Designing a minibinder against a DUF6362 protein

The target is a DUF6362 domain-containing protein from Paracoccaceae.

Target sequence: MNVWTPSLVEERLAEAAFVLKRLPEPRRQGYFSTWPAVLHSFGDKVGQEPKPMRVLPSPQAISRMEETLTWTACLEPVDGRIVWMKAHGERWKEICWSAGLHRSAAHQHWQFGLAVIALTLNKRRFNRNLSKQRVIELASGA

Starting binder: SLERLKEMKAELIEMIERLRASDEHSDDEIDDFIDAALELYPEYKAYLREREARGDSGDEDEARALDEIRMAIREGLRLFAEIRYPVR

In silico complex, binder last:
Amino acid sequence: MNVWTPSLVEERLAEAAFVLKRLPEPRRQGYFSTWPAVLHSFGDKVGQEPKPMRVLPSPQAISRMEETLTWTACLEPVDGRIVWMKAHGERWKEICWSAGLHRSAAHQHWQFGLAVIALTLNKRRFNRNLSKQRVIELASGA
Amino acid sequence: SLERLKEMKAELIEMIERLRASDEHSDDEIDDFIDAALELYPEYKAYLREREARGDSGDEDEARALDEIRMAIREGLRLFAEIRYPVR
């Protein structure tokens, strides 16, 4: 049995956000299958292309990303938004503005969202009347 | 079954197209979409595990259909993430 912690959940969400940014645009699928696959990656000139060669995600990383995207479905919308923005590396100032929350409240929502995901993945039920802090502690003790 | 997966994929694609055509979405519409994506994904994975246990038949039509289903799931999961992400 896997034991999920909020830290492991955070790592997977960050990986998923990273993988998602490196995938082809959604509308290319099925329509533009004839595009030359190597034209852009091999067309860059040696030594001058400063643009870092993007590391293409492995099939395993893509599969993990696909699974991870399903995780936020168990969260209230505000919690999912905060968790997902943080996974994308958004600054707390921007997260707070988007959520309409003070920094400490947004940070607690973030920790709570990670905790709920972790408990859900561990198949642990918890009392919905518990405070966010108690839920966070519960997930960390696992 | 593969035929069931194809039906679920077709429904998911229709939902994706409707959601992308509108800037506003009802809670019910979003819930139906999320439910469709989250129903298809585990059934697709279960089918793949079953196929691997049988040994790959090499059926080209089946492989193509499975790839199309995976692409629809990925597109649906990407759209779900976009709905959750408040930028743009």
């Amino acid at each position: 049995m896997n034991v999920w912690t909020p830290s492991l959940v955070e790592e997977r969400l960050a990986e998923a956000a990273f993988v998602l940014k490196r995938l082809p645009e959604p509308r290319r699928q099925g329509y533009f299958s004839t595009w030359p696959a190597v034209l852009h990656s091999f067309g860059d000139k040696v030594g001058q292309e400063p643009k870092p060669m993007r590391v293409l995600p492995s099939p395993q990383a893509i599969s993990r990303m696909e699974e991870t995207l399903t995780w936020t479905a168990c969260l209230e919308p505000v919690d999912g938004r905060i968790v997902w923005m943080k996974a994308h590396g958004e600054r707390w100032k921007e997260i707070c503005w988007s959520a309409g929350l003070h920094r400490s409240a947004a940070h607690q929502h973030w920790q709570f969202g990670l905790a709920v995901i972790a408990l859900t993945l561990n198949k642990r039920r918890f009392n919905r009347n518990l405070s966010k802090q108690r839920v966070i502690e519960l997930a960390s003790g696992a | 079954s593969l035929e069931r997966l194809k039906e679920m994929k077709a429904e998911l694609i229709e939902m994706i197209e409707r959601l992308r055509a509108s800037d506003e979405h009802s809670d019910d519409e979003i819930d139906d979409f999320i439910d469709a994506a989250l129903e298809l994904y585990p059934e697709y994975k279960a089918y793949l595990r079953e196929r691997e246990a049988r040994g790959d038949s090499g059926d080209e039509d089946e492989a193509r259909a499975l790839d199309e289903i995976r692409m629809a799931i990925r597109e649906g999961l990407r759209l779900f993430a976009e709905i959750r992400y408040p930028v743009r």

All structures and binding outcomes described here come from computation, and none from measurement.

1. Problem: The starting binder is our first template, and its R74, on helix 3, forms a salt bridge with target E66. What does the mutation R74D do? Solution: Predicted binding is far weaker, and the variant cannot be placed reliably on the target. Reversing the charge probably turns attraction into repulsion.

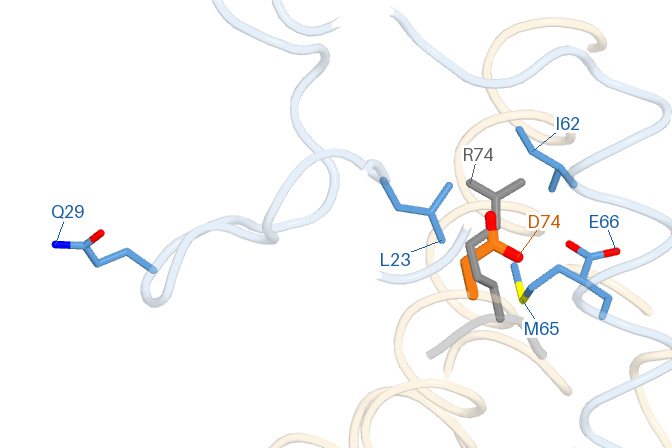
R74D near target M65 and E66, with the old side chain gray, the new one orange and target residues blue. Only one of the repeated predictions is pictured each time, with dashes for its possible hydrogen bonds; a bond that most other predictions lack is treated as absent in the text.

2. Problem: Binder P86, in the loop after helix 3, only grazes target R81. How does P86G fare? Solution: It comes out ahead in the prediction and becomes the template. G86 makes no lasting contact, but the binder shifts: its Y85 hydrogen-bonds to the target's T72 backbone, and its V87 meets target W84. Glycine's flexibility may let these neighbors settle.

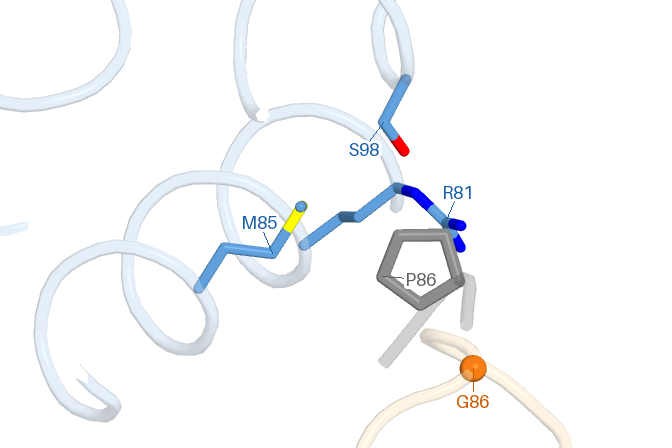
P86G near target R81, M85 and S98.

3. Problem: Binder Y41, on helix 2, rests on target E67 and T70. Binder Y85, besides its hydrogen bond, touches target P77, G80, R81 and W84. What happens with Y41R plus Y85E? Solution: The pair is expected to reduce affinity sharply. In a shifted pose, R41 keeps only target E67, while E85 lies against target H88, near the like-charged E90. Lost aromatic packing and repulsion could both contribute.

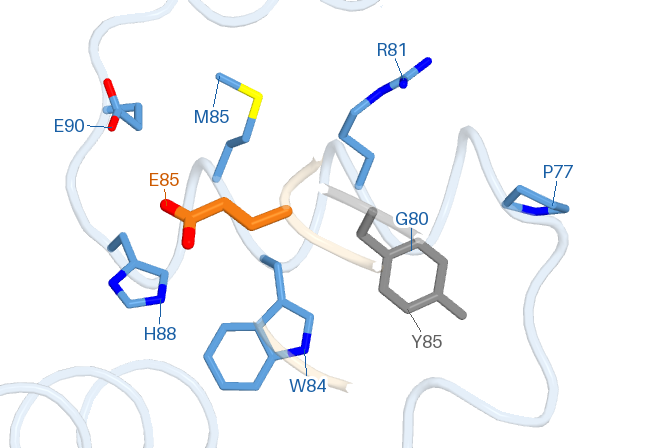
Y85E with target W84, H88 and E90.

4. Problem: Binder I34, on helix 2, lightly brushes target A73. What about I34F? Solution: This variant falls far behind in the prediction. F34 finds no stable contact, and binder F80 and Y85 lose target A73 and P77, respectively. The ring may disturb nearby packing.

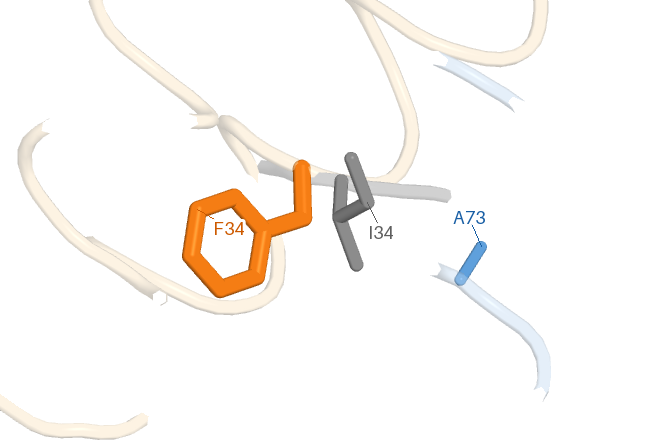
I34F beside target A73.

5. Problem: Binder L77, on helix 3, lies against target L69 and T70, while Y85 covers the patch around target W84. How do L77I and Y85H fare together? Solution: They are predicted to impair binding severely. No dependable pose emerges; altered branching or the smaller, more polar ring could be responsible.

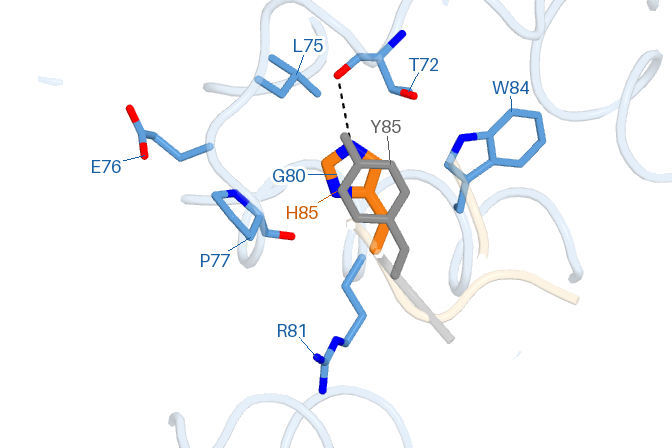
Y85H among target T72, P77, R81 and W84.

6. Problem: Binder Y41 contacts target E67 and T70, and binder R84, on helix 3, contacts target P77. What follows from Y41H with R84F? Solution: Predicted binding is much weaker, and the binder's placement becomes uncertain. Either mutation might disrupt packing, but their effects cannot be separated.

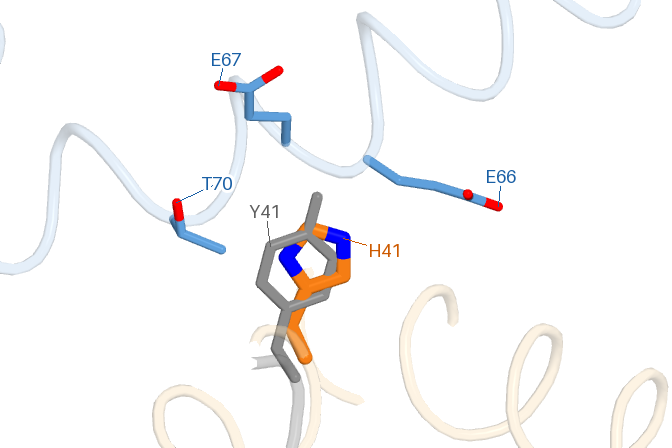
Y41H, overlaid on the template's pose, near target E66, E67 and T70.

7. Problem: On binder helix 3, E68 has no regular partner, while R78 touches target L20 and P26 and hydrogen-bonds to the P24 backbone. What do E68L and R78Y do? Solution: They are expected to reduce affinity. L68 skims target F32, and Y78 sits against target L20 and L69. Losing arginine's hydrogen bond may outweigh a new one from binder R84 to the target's L75 backbone.

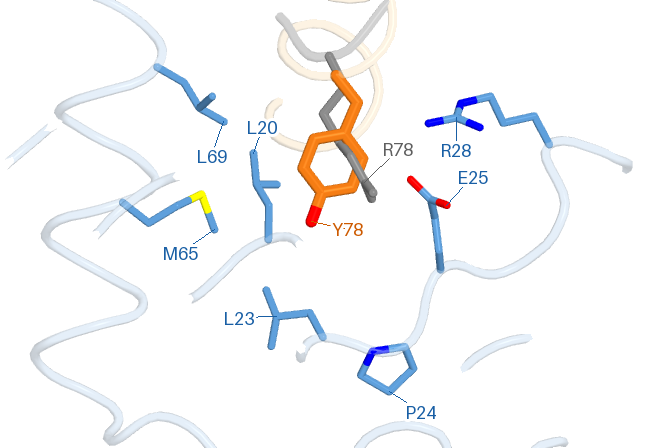
R78Y with target L20, P24 and L69.

8. Problem: Binder Y85 hydrogen-bonds to target T72 and nestles against P77, G80, R81 and W84. What does Y85M change? Solution: Predicted binding is about the same, so the template stays. The binder shifts, and its methionine meets the target's W84, M85 and H88. This new packing plausibly offsets the lost contacts.

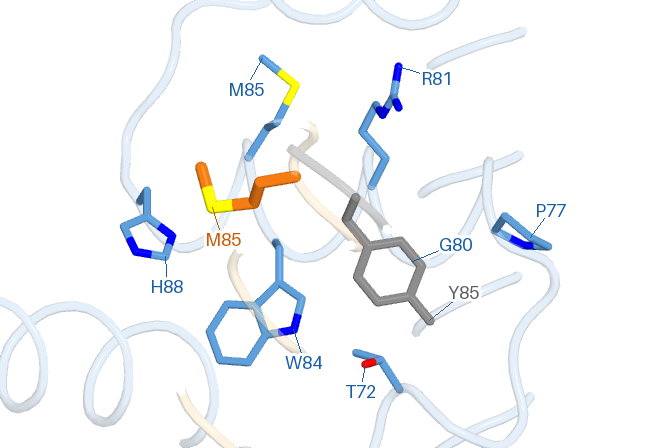
Binder mutation Y85M near the target's W84, M85 and H88.

9. Problem: Binder I34 brushes target A73, while R74 touches target M65 and pairs with E66. What if I34F accompanies R74K? Solution: The variant lands far behind in the prediction, with no trustworthy pose. I34F alone already does badly, so lysine's own effect remains unknown.

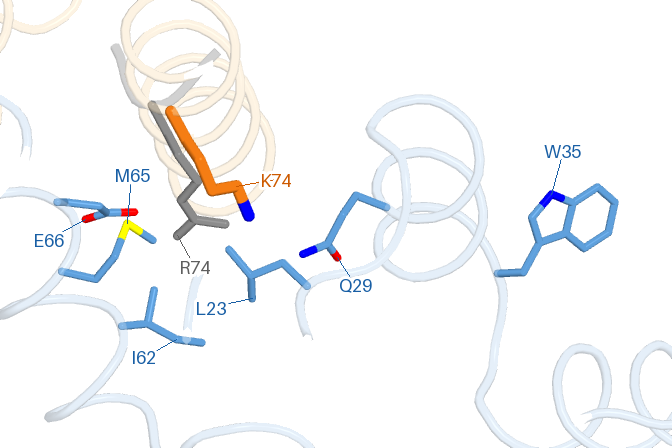
R74K near target I62, M65 and E66.

10. Problem: Binder E17, on helix 1, has no consistent contact, and Y41 rests on target E67 and T70. How does E17D with Y41W compare? Solution: Predicted binding is weaker. D17 stays unengaged, while W41 keeps both contacts and adds target E66. The contacts do not explain the decline.

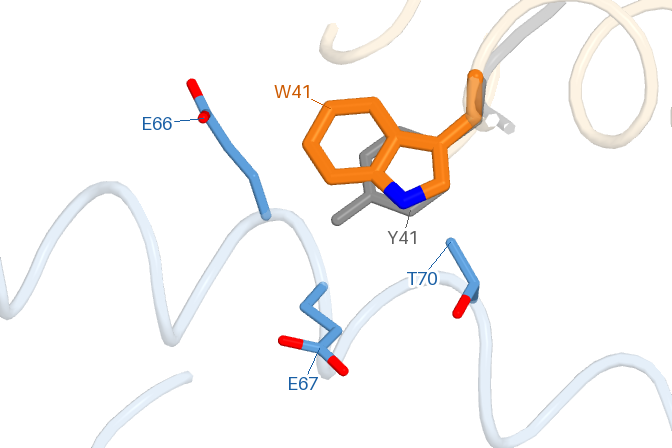
Y41W beside target E66, E67 and T70.

11. Problem: Binder L38, on helix 2, touches target T70, and V87, in the end loop, touches target W84 and H88. What comes of L38F plus V87W? Solution: Together they are predicted to impair binding greatly. No reliable complex emerges, perhaps because one or both rings are too bulky.

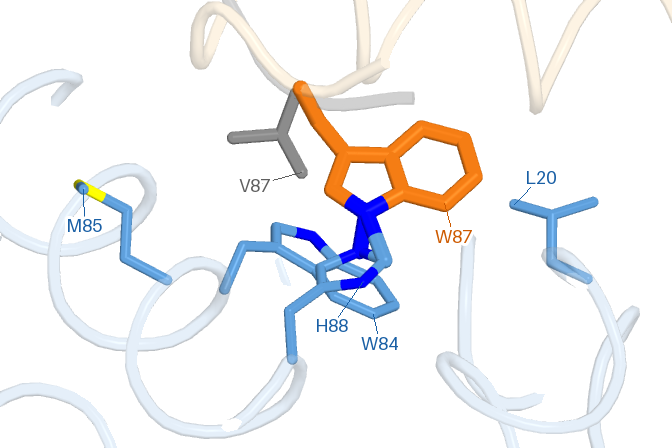
V87W near target W84, M85 and H88.

12. Problem: Binder E17 lacks a steady partner, and Y85 occupies the target's W84 patch, hydrogen-bonded to the T72 backbone. What do E17D and Y85F yield? Solution: Predicted binding is far stronger, and both mutations enter the template. In a shifted pose, F85 packs against target T72, P77, G80, R81 and W84, with a backbone hydrogen bond to R81. D17 shows no stable contact, which suggests that a better-seated ring matters, though neither mutation is tested alone.

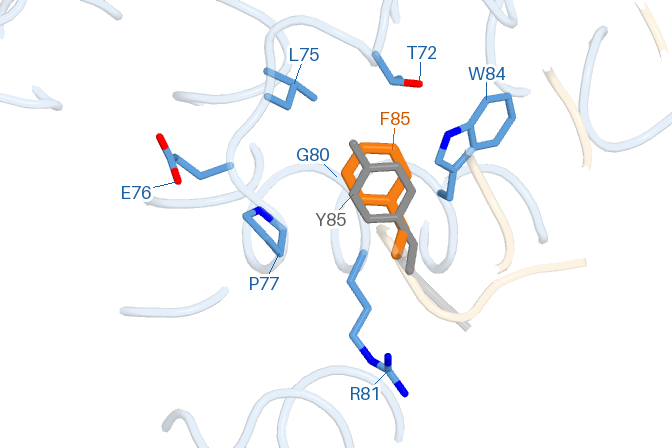
Y85F among target T72, P77, G80, R81 and W84.

13. Problem: Binder I34 now rests against target A73. How does I34W fare? Solution: It is expected to reduce affinity substantially. W34 still touches target A73, but binder F80 loses that contact, as it does with I34F. A large ring here seems to dislodge F80.

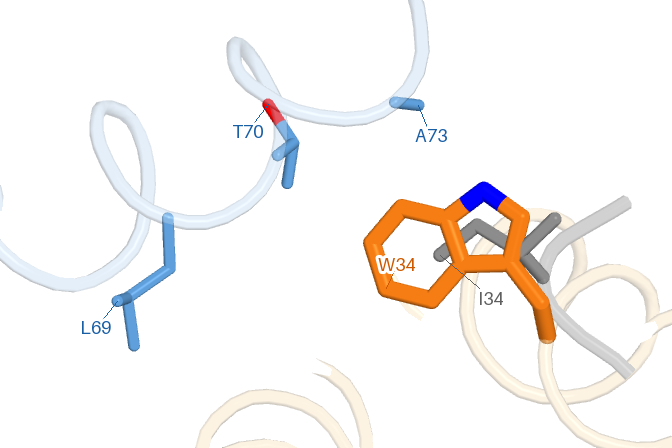
I34W near target L69, T70 and A73.

14. Problem: Binder R74 lies against target E66 and forms a salt bridge with it. What does R74N do? Solution: The variant comes out behind in the prediction. N74 still touches target E66 and hydrogen-bonds to it, but a neutral amide probably cannot replace the charge attraction.

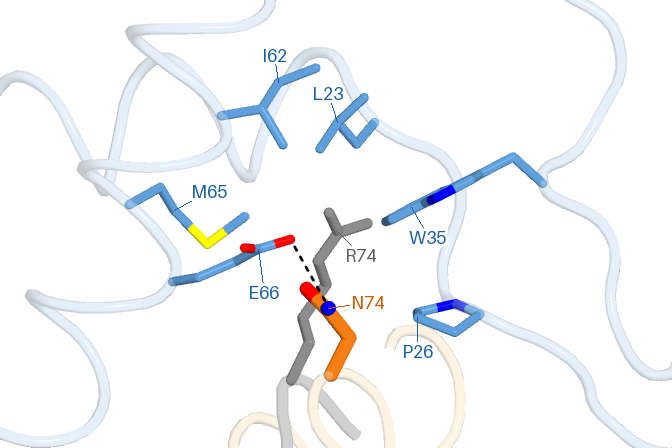
R74N near target I62, M65 and E66.

15. Problem: Binder R70, on helix 3, also pairs with target E66 and hydrogen-bonds to target S63. What is the effect of R70Q? Solution: It is predicted to impair binding. Q70 hydrogen-bonds to target E66, and binder K45 picks up target S63, but some packing elsewhere disappears. The missing salt bridge is a likely cause.

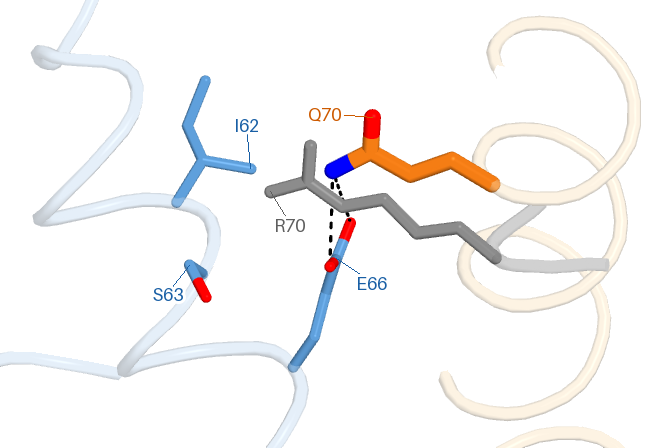
R70Q with target I62, S63 and E66.

16. Problem: Binder A81, on helix 3, makes no sustained target contact. What happens with A81I? Solution: It is expected to enhance affinity and joins the template. I81 reaches target L69 and W84, and binder V87 gains target R81, although binder R70 loses its bond to target S63. The larger hydrophobic side chain probably fills a gap.

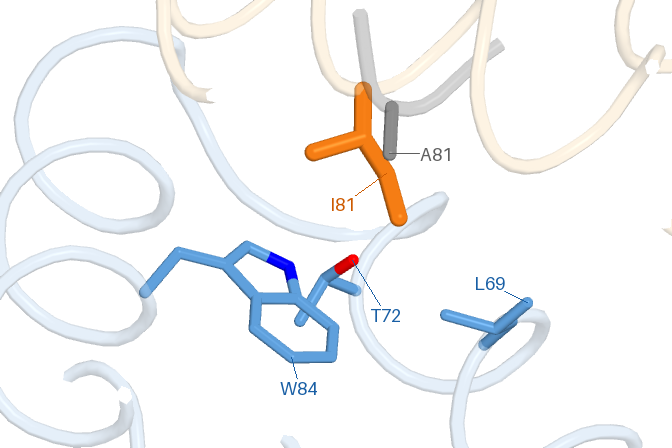
A81I beside target L69, T72 and W84.

The best design overall carries E17D, A81I, Y85F and P86G. Its predicted binding is far stronger than that of the starting binder, and its interface is modelled with confidence.

Final binder: SLERLKEMKAELIEMIDRLRASDEHSDDEIDDFIDAALELYPEYKAYLREREARGDSGDEDEARALDEIRMAIREGLRLFIEIRFGVR

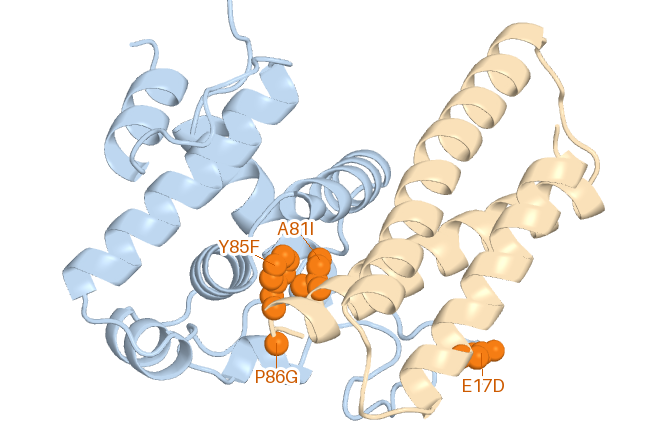
The final complex, with the target pale blue, the binder pale orange and the changed side chains as orange spheres.

What, then, does this target want? The predictions favor hydrophobic packing from binder helix 3: isoleucine at 81 against target L69 and W84, and phenylalanine at 85 in the patch around target P77 and W84. Methionine is tolerated in place of Y85, and glycine is preferred to proline at 86. The gain with F85 comes jointly with D17, which, like binder E75, forms a salt bridge with target R28 in the final model.

The predictions also favor arginines at binder positions 70 and 74, facing target E66, and keeping binder I34, L38, Y41, L77 and F80 along the target helix from E67 to A73. They argue against neutral amides at 70 or 74, an acid at 74 and aromatic rings at 34. Glutamate or histidine at 85, replacements for Y41 and extra bulk at 38 or 87 also look unfavorable, though that evidence comes only from paired mutations.